# A nanobody against a Flavobacteriales plasmid stabilization protein

The target is a plasmid stabilization protein from Flavobacteriales.

Target sequence: MKVLLSSIAKNDIKLLMRVFNAEEQHKDKYFLNDLKESIYKILNDSENTDIKSKEMQVYETENFPVQIHYLFEDNDCLFITAIFKSNN

Starting nanobody, numbered sequentially rather than by an antibody scheme: EVQLVESGGGLVQPGRSLTLSCAASGFTISGGALGWYRQAPGKQRELVAAIMKDYTHYADSVKGRFTISRDNAKNSIYLQMNSLRPEDTALYYCAAENLRTSIKYWGQGTQVTVSS

Folding the sequences together gives this model.
């Protein structure tokens, strides 16, 4: 399954990396790792359950207060539309 | 209540090795961010090494000489310090952080002195 990020989601990641790095230098890398693991879990769950194609869904990362907004395109695509801090 | 207890500090000669330990209670280390910090007299506290899940980070001054590790069964983290130098002399602190709340917890520190 392919993973694609919208232009908005790519910019959200860059912004959040700067925010967490400003808290402490190494946190941007921790955030990125937490994000990658969350995407893996979304993909793994799609293999084991029915997928509601084109319905917007939200996954909250385990360690950081961050929400991944995503949908499945038909066929083989996970599309990440936006990434926000949970409390805006 | 969260408690972090450091041990393993001491006086060692340059070029030798030392292992620091930090036992945590009230905080599950498998889900948090943990690290070792140090403070030499008259200097600001600095990050030495950090670990979250499988990701590690090291200060440039210790890369290749120090290794942070974790034992989830013992709820403990470790700092293996090799090729010690006099500039590594400091009070070493264990710290744990809840990344959702940004609350950070500190141990009391363990002294490491590297001297001839």

All structures and binding effects described here are computed predictions, not measurements.

## CDR3 and the target's acidic residues

The first mutant, Arg100Tyr, alters the nanobody's CDR3. Arg100 forms a salt bridge with target Glu60, packs against Glu60 and Phe64, and hydrogen-bonds to the target backbone at Thr61, Glu62 and Phe64. The mutant is a poorer predicted binder than its parent, the starting design. It has no reliable docked pose, probably because tyrosine lacks arginine's charge and spread of hydrogen-bond donors.

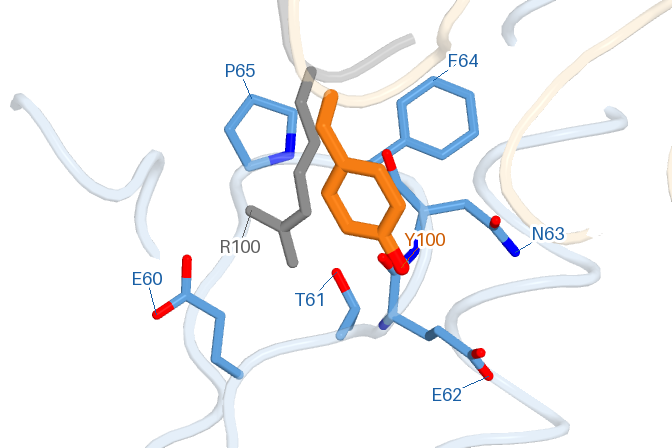
Arg100Tyr is overlaid on the parent's pose, with the old side chain gray, the new one orange and target residues Glu60 through Pro65 blue. In every panel, a dashed line is a polar contact in that particular model; some don't hold up in repeat predictions, and the text doesn't count them.

Arg100Asn puts a small amide in place of the same arginine, which reaches target Glu60 and the adjoining loop. Computed binding goes down, and the mutant cannot be placed with confidence. Asparagine can donate hydrogen bonds, but it is neutral and probably too short to make the same ones.

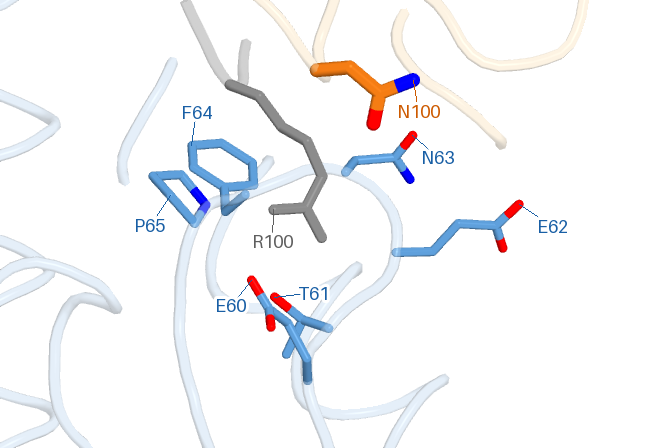
Arg100Asn is superimposed on the parent's pose beside target residues Glu60 through Pro65.

Leu99Ile changes the neighbouring CDR3 residue, which rests against target Lys27, Asn63 and Phe64. This mutant underperforms in silico, and its contacts are uncertain. The isomers are alike in size and hydrophobicity, so shape may be responsible: isoleucine branches closer to the backbone.

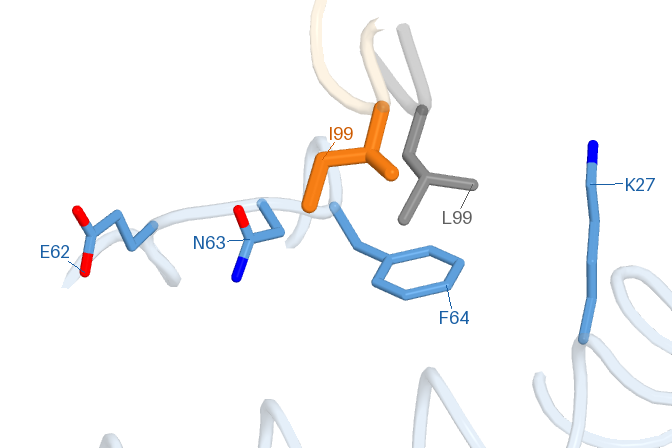
Leu99Ile is overlaid on the parent's pose near target Lys27, Glu62, Asn63 and Phe64.

Further along CDR3, Lys104His replaces a lysine that forms a salt bridge with target Glu24. By the model, the mutant is less likely to bind. No dependable pose emerges, plausibly because the shorter, mostly neutral histidine is a poor partner for the carboxylate.

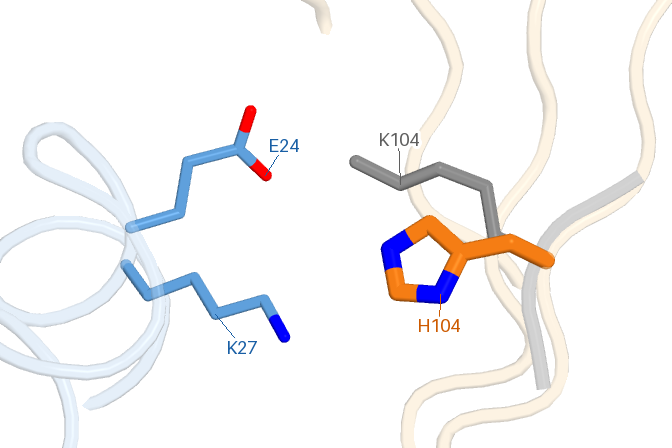
Lys104His is laid onto the parent's pose with target Glu24 and Lys27.

## CDR2 and the helix bearing target Tyr30

Tyr55Leu exchanges a CDR2 ring that lies against Lys29 and Tyr30 on a target helix for an aliphatic side chain. The mutant is a better predicted binder and becomes the parent. Leu55 packs against target Tyr30 and Asn33, and its backbone hydrogen-bonds to Tyr30. The smaller side chain may let CDR2 settle more comfortably along the helix.

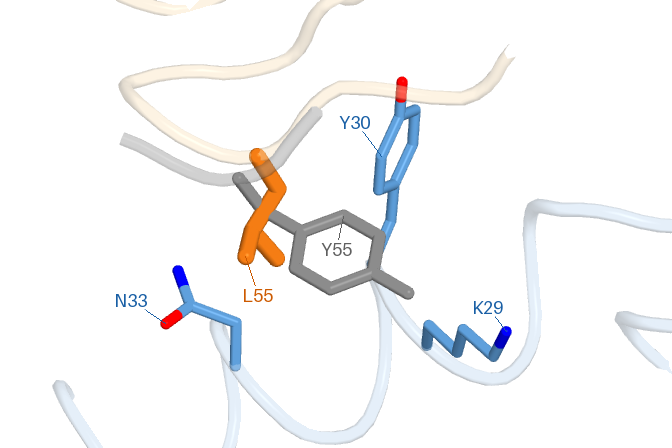
Tyr55Leu is shown with target Lys29, Tyr30 and Asn33.

Leu55Phe places a ring without a hydroxyl where leucine touches target Tyr30 and Asn33. The mutant is predicted to bind more weakly, so Leu55 stays. Phe55 touches the same residues, and nanobody Ala33 gains contact with target Tyr30, but the backbone hydrogen bond from position 55 disappears. Since tyrosine also lacks that bond, aromatic bulk may hold the backbone in a less favorable position.

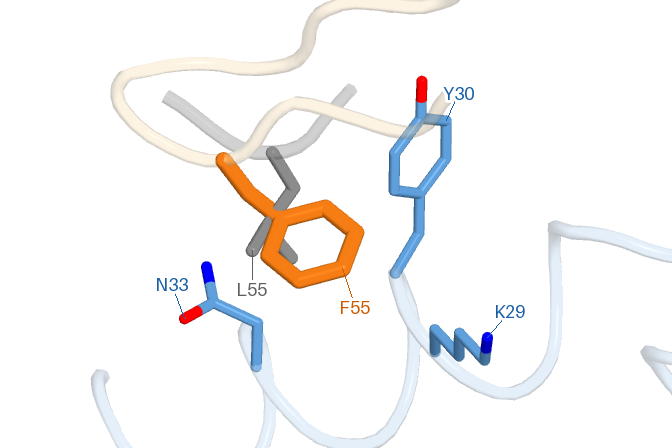
Leu55Phe appears beside target Lys29, Tyr30 and Asn33.

Met52Gly removes a CDR2 side chain that contacts target Tyr30 and Phe64. Computed binding falls sharply, and the model finds no convincing pose. Glycine probably leaves a gap beside these aromatic residues, and may also make the loop more flexible.

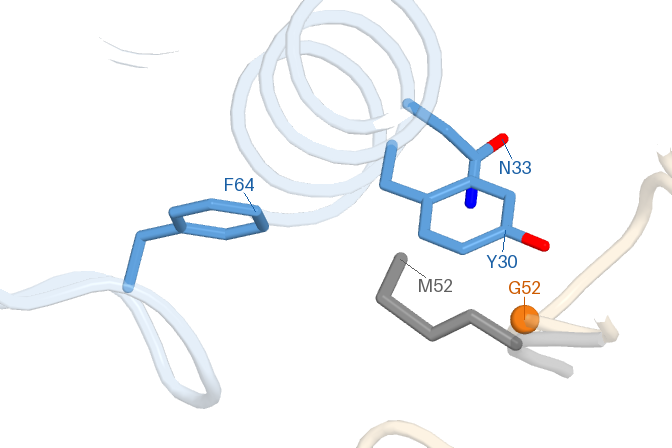
Met52Gly is overlaid on the parent's pose with target Tyr30, Asn33 and Phe64.

## Across the CDRs: the target's loops and helical face

Arg100Thr returns to CDR3, where the current parent's arginine pairs with target Glu60 and hydrogen-bonds to the backbone of Thr61 and Glu62. The result is a far poorer predicted binder, with no trustworthy contacts to inspect. Threonine's hydroxyl presumably cannot stand in for a long, positively charged side chain.

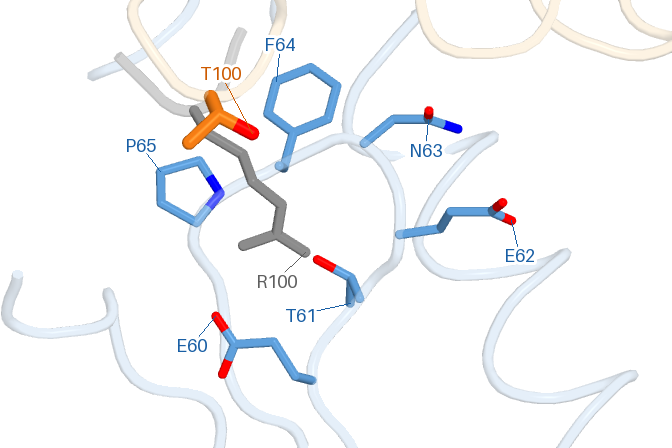
Arg100Thr is shown with target residues Glu60 through Pro65.

In CDR2, Leu55Arg introduces a charge where leucine meets target Tyr30 and Asn33. The mutant underperforms by a wide margin in silico and has no well-defined pose. Arginine may be too long and polar for this patch, and nearby target Lys29 could repel it.

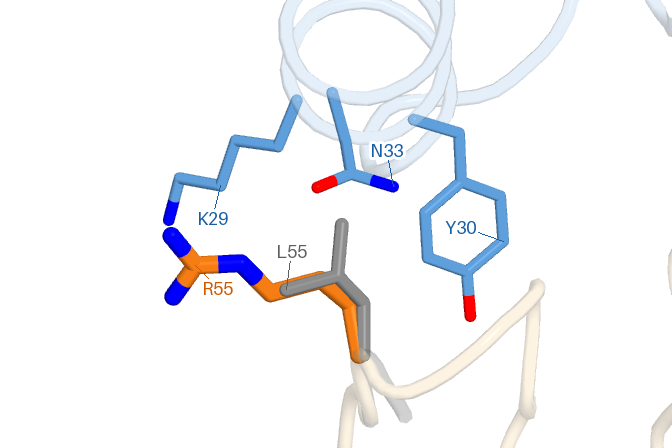
Leu55Arg is superimposed on the parent's pose near target Lys29, Tyr30 and Asn33.

Gly31Glu adds an acidic side chain to a CDR1 position that only grazes target Asn63. The model makes this mutant much less likely to bind and cannot dock it reliably. So slight a contact does not explain the loss. Glutamate might crowd the target loop or disturb a backbone conformation that depends on glycine.

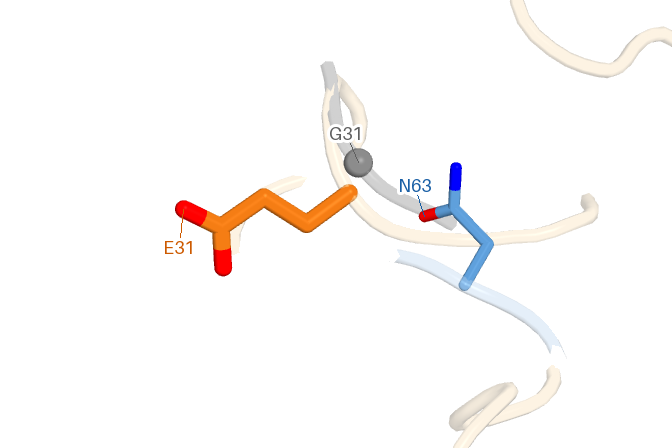
Gly31Glu is laid onto the parent's pose beside target Asn63.

Glu97His alters a CDR3 residue in mixed surroundings: it forms a salt bridge with target Lys27 but sits near the like charges of Glu23 and Glu24. Computed binding drops steeply, and the binding geometry becomes uncertain. Pairing with Lys27 seems to be worth more than any relief from repulsion, although the histidine ring may also fit poorly.

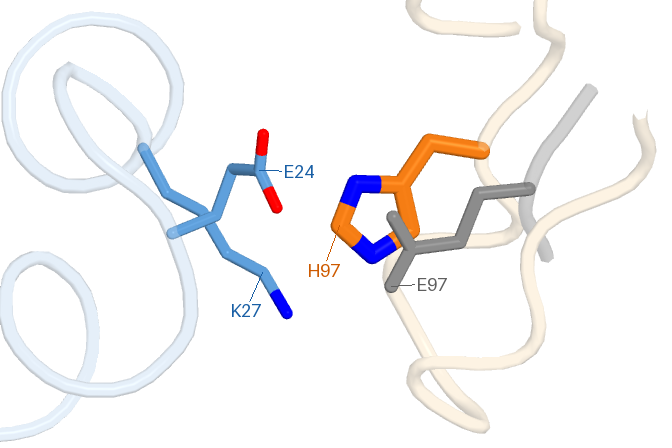
Glu97His appears with target Glu24 and Lys27.

Ala33Asp changes a CDR1 residue that has no consistent target contact in this parent. The mutant is predicted to bind far more weakly and lacks a credible pose. Ala33 touches target Tyr30 in the starting design, so it lies close to the interface, where partly burying a carboxylate could be costly.

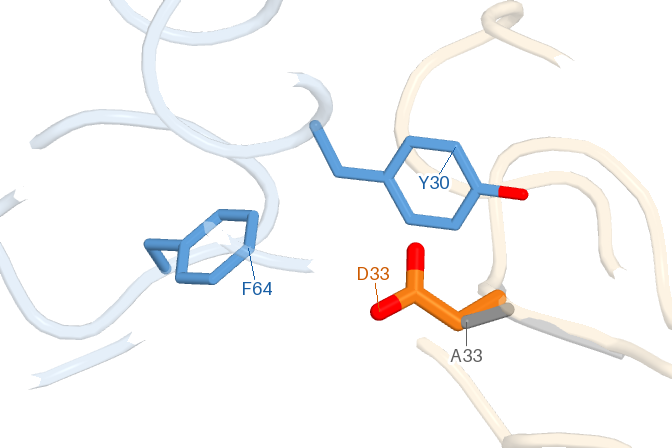
Ala33Asp is overlaid on the parent's pose near target Tyr30 and Phe64.

## The basic side chains of CDR3

Lys104Ile substitutes a branched hydrocarbon for the lysine paired with target Glu24. It is a much poorer predicted binder than the parent, and its placement is unresolved. Isoleucine has nothing to offer a carboxylate, so the missing salt bridge is the likely cause.

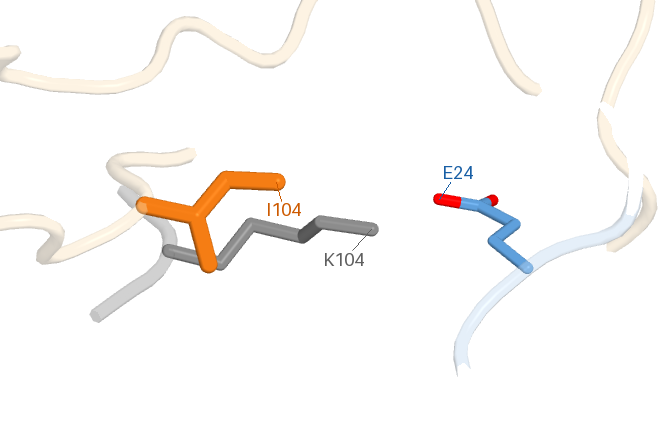
Lys104Ile is superimposed on the parent's pose beside target Glu24.

Arg100Leu puts a nonpolar side chain where arginine engages target Glu60 and the backbone of Thr61 and Glu62. In silico, the mutant greatly underperforms, yielding no dependable complex. Together with the tyrosine, asparagine and threonine mutants, this suggests that the site needs reach, charge and hydrogen-bond donors in combination.

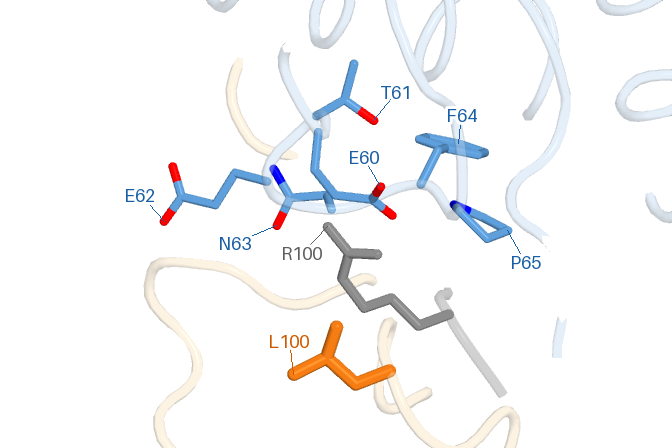
Arg100Leu is laid onto the parent's pose with target residues Glu60 through Pro65.

Lys104Asn offers target Glu24 a neutral amide in place of its lysine partner. Computed binding goes down markedly, and the model settles on no clear pose. Polarity alone appears insufficient: histidine, isoleucine and asparagine all lack lysine's length and stable positive charge.

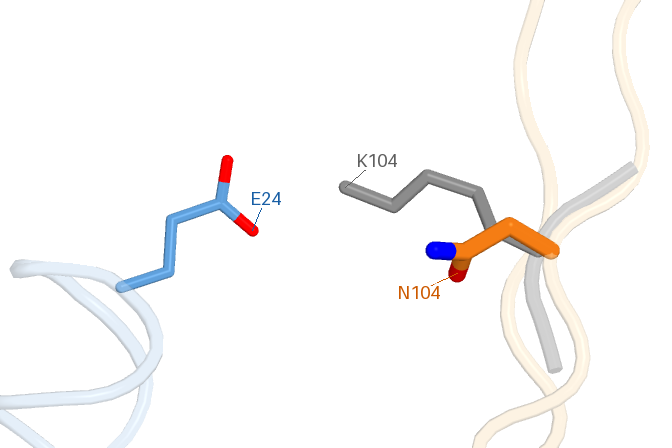
Lys104Asn is overlaid on the parent's pose next to target Glu24.

## CDR2 between the target's helix and loop

Met52Tyr introduces an aromatic ring where methionine lies against target Tyr30 and Phe64. The mutant is predicted to bind far more tightly and becomes the parent. Tyr52 packs against target Tyr30, Asp34 and Asn63 and hydrogen-bonds to Asp34 and Asn63. It probably fills space that glycine leaves empty while linking the helix to the loop through polar contacts.

Other contacts shift as well. Nanobody Ala33 regains its packing against target Tyr30, Lys53 adds a salt bridge to target Asp34, and the Arg100 backbone hydrogen-bonds to that of target Asn63. Nanobody Ala50 and Leu55 lose their backbone hydrogen bonds to target Tyr30, and Leu99 no longer touches target Asn63. The gain may therefore reflect a wider adjustment of the interface as well as the tyrosine's own bonds.

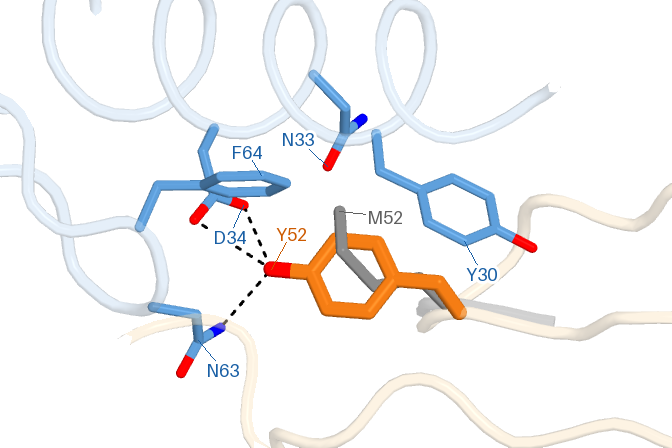
Met52Tyr is shown with target Tyr30, Asn33, Asp34, Asn63 and Phe64.

## The interface as a whole

The best design in the series is Met52Tyr/Tyr55Leu. It is a far better predicted binder than the starting nanobody, although its interface is modelled with only moderate confidence.

Its sequence: EVQLVESGGGLVQPGRSLTLSCAASGFTISGGALGWYRQAPGKQRELVAAIYKDLTHYADSVKGRFTISRDNAKNSIYLQMNSLRPEDTALYYCAAENLRTSIKYWGQGTQVTVSS

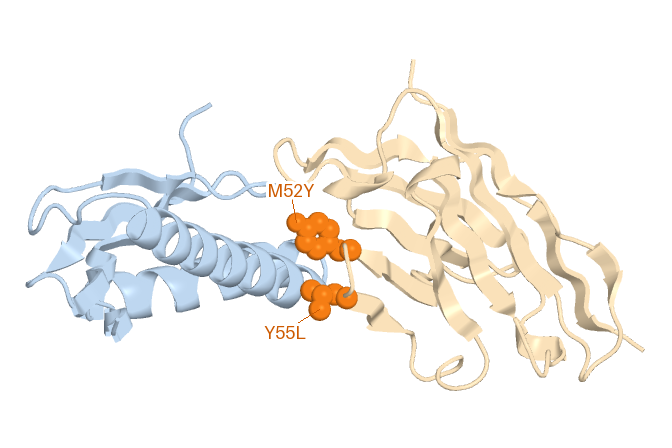
The whole complex shows the target in pale blue and the nanobody in pale orange, with the Met52Tyr/Tyr55Leu side chains as orange spheres.

Around target Tyr30, the predictions favor a CDR2 with tyrosine at position 52, able both to pack and to hydrogen-bond, and a compact aliphatic leucine at 55. Nanobody Lys53 complements target Asp34, Glu37 and Glu62, Ala50 and His57 rest against target His26, and Tyr37 hydrogen-bonds to target Glu24, though no mutant tests these positions.

In CDR3, the predictions favor charges matched to local partners: Arg100 for target Glu60 and the adjacent loop backbone, Lys104 for target Glu24, and Glu97 for target Lys27. Leucine is preferred to isoleucine at 99, against target Lys27 and Phe64. By the model, the changes to avoid are neutralizing those CDR3 charges, removing the side chain at 52, placing an aromatic ring or arginine at 55, and replacing the small CDR1 residues Gly31 and Ala33 with acidic ones.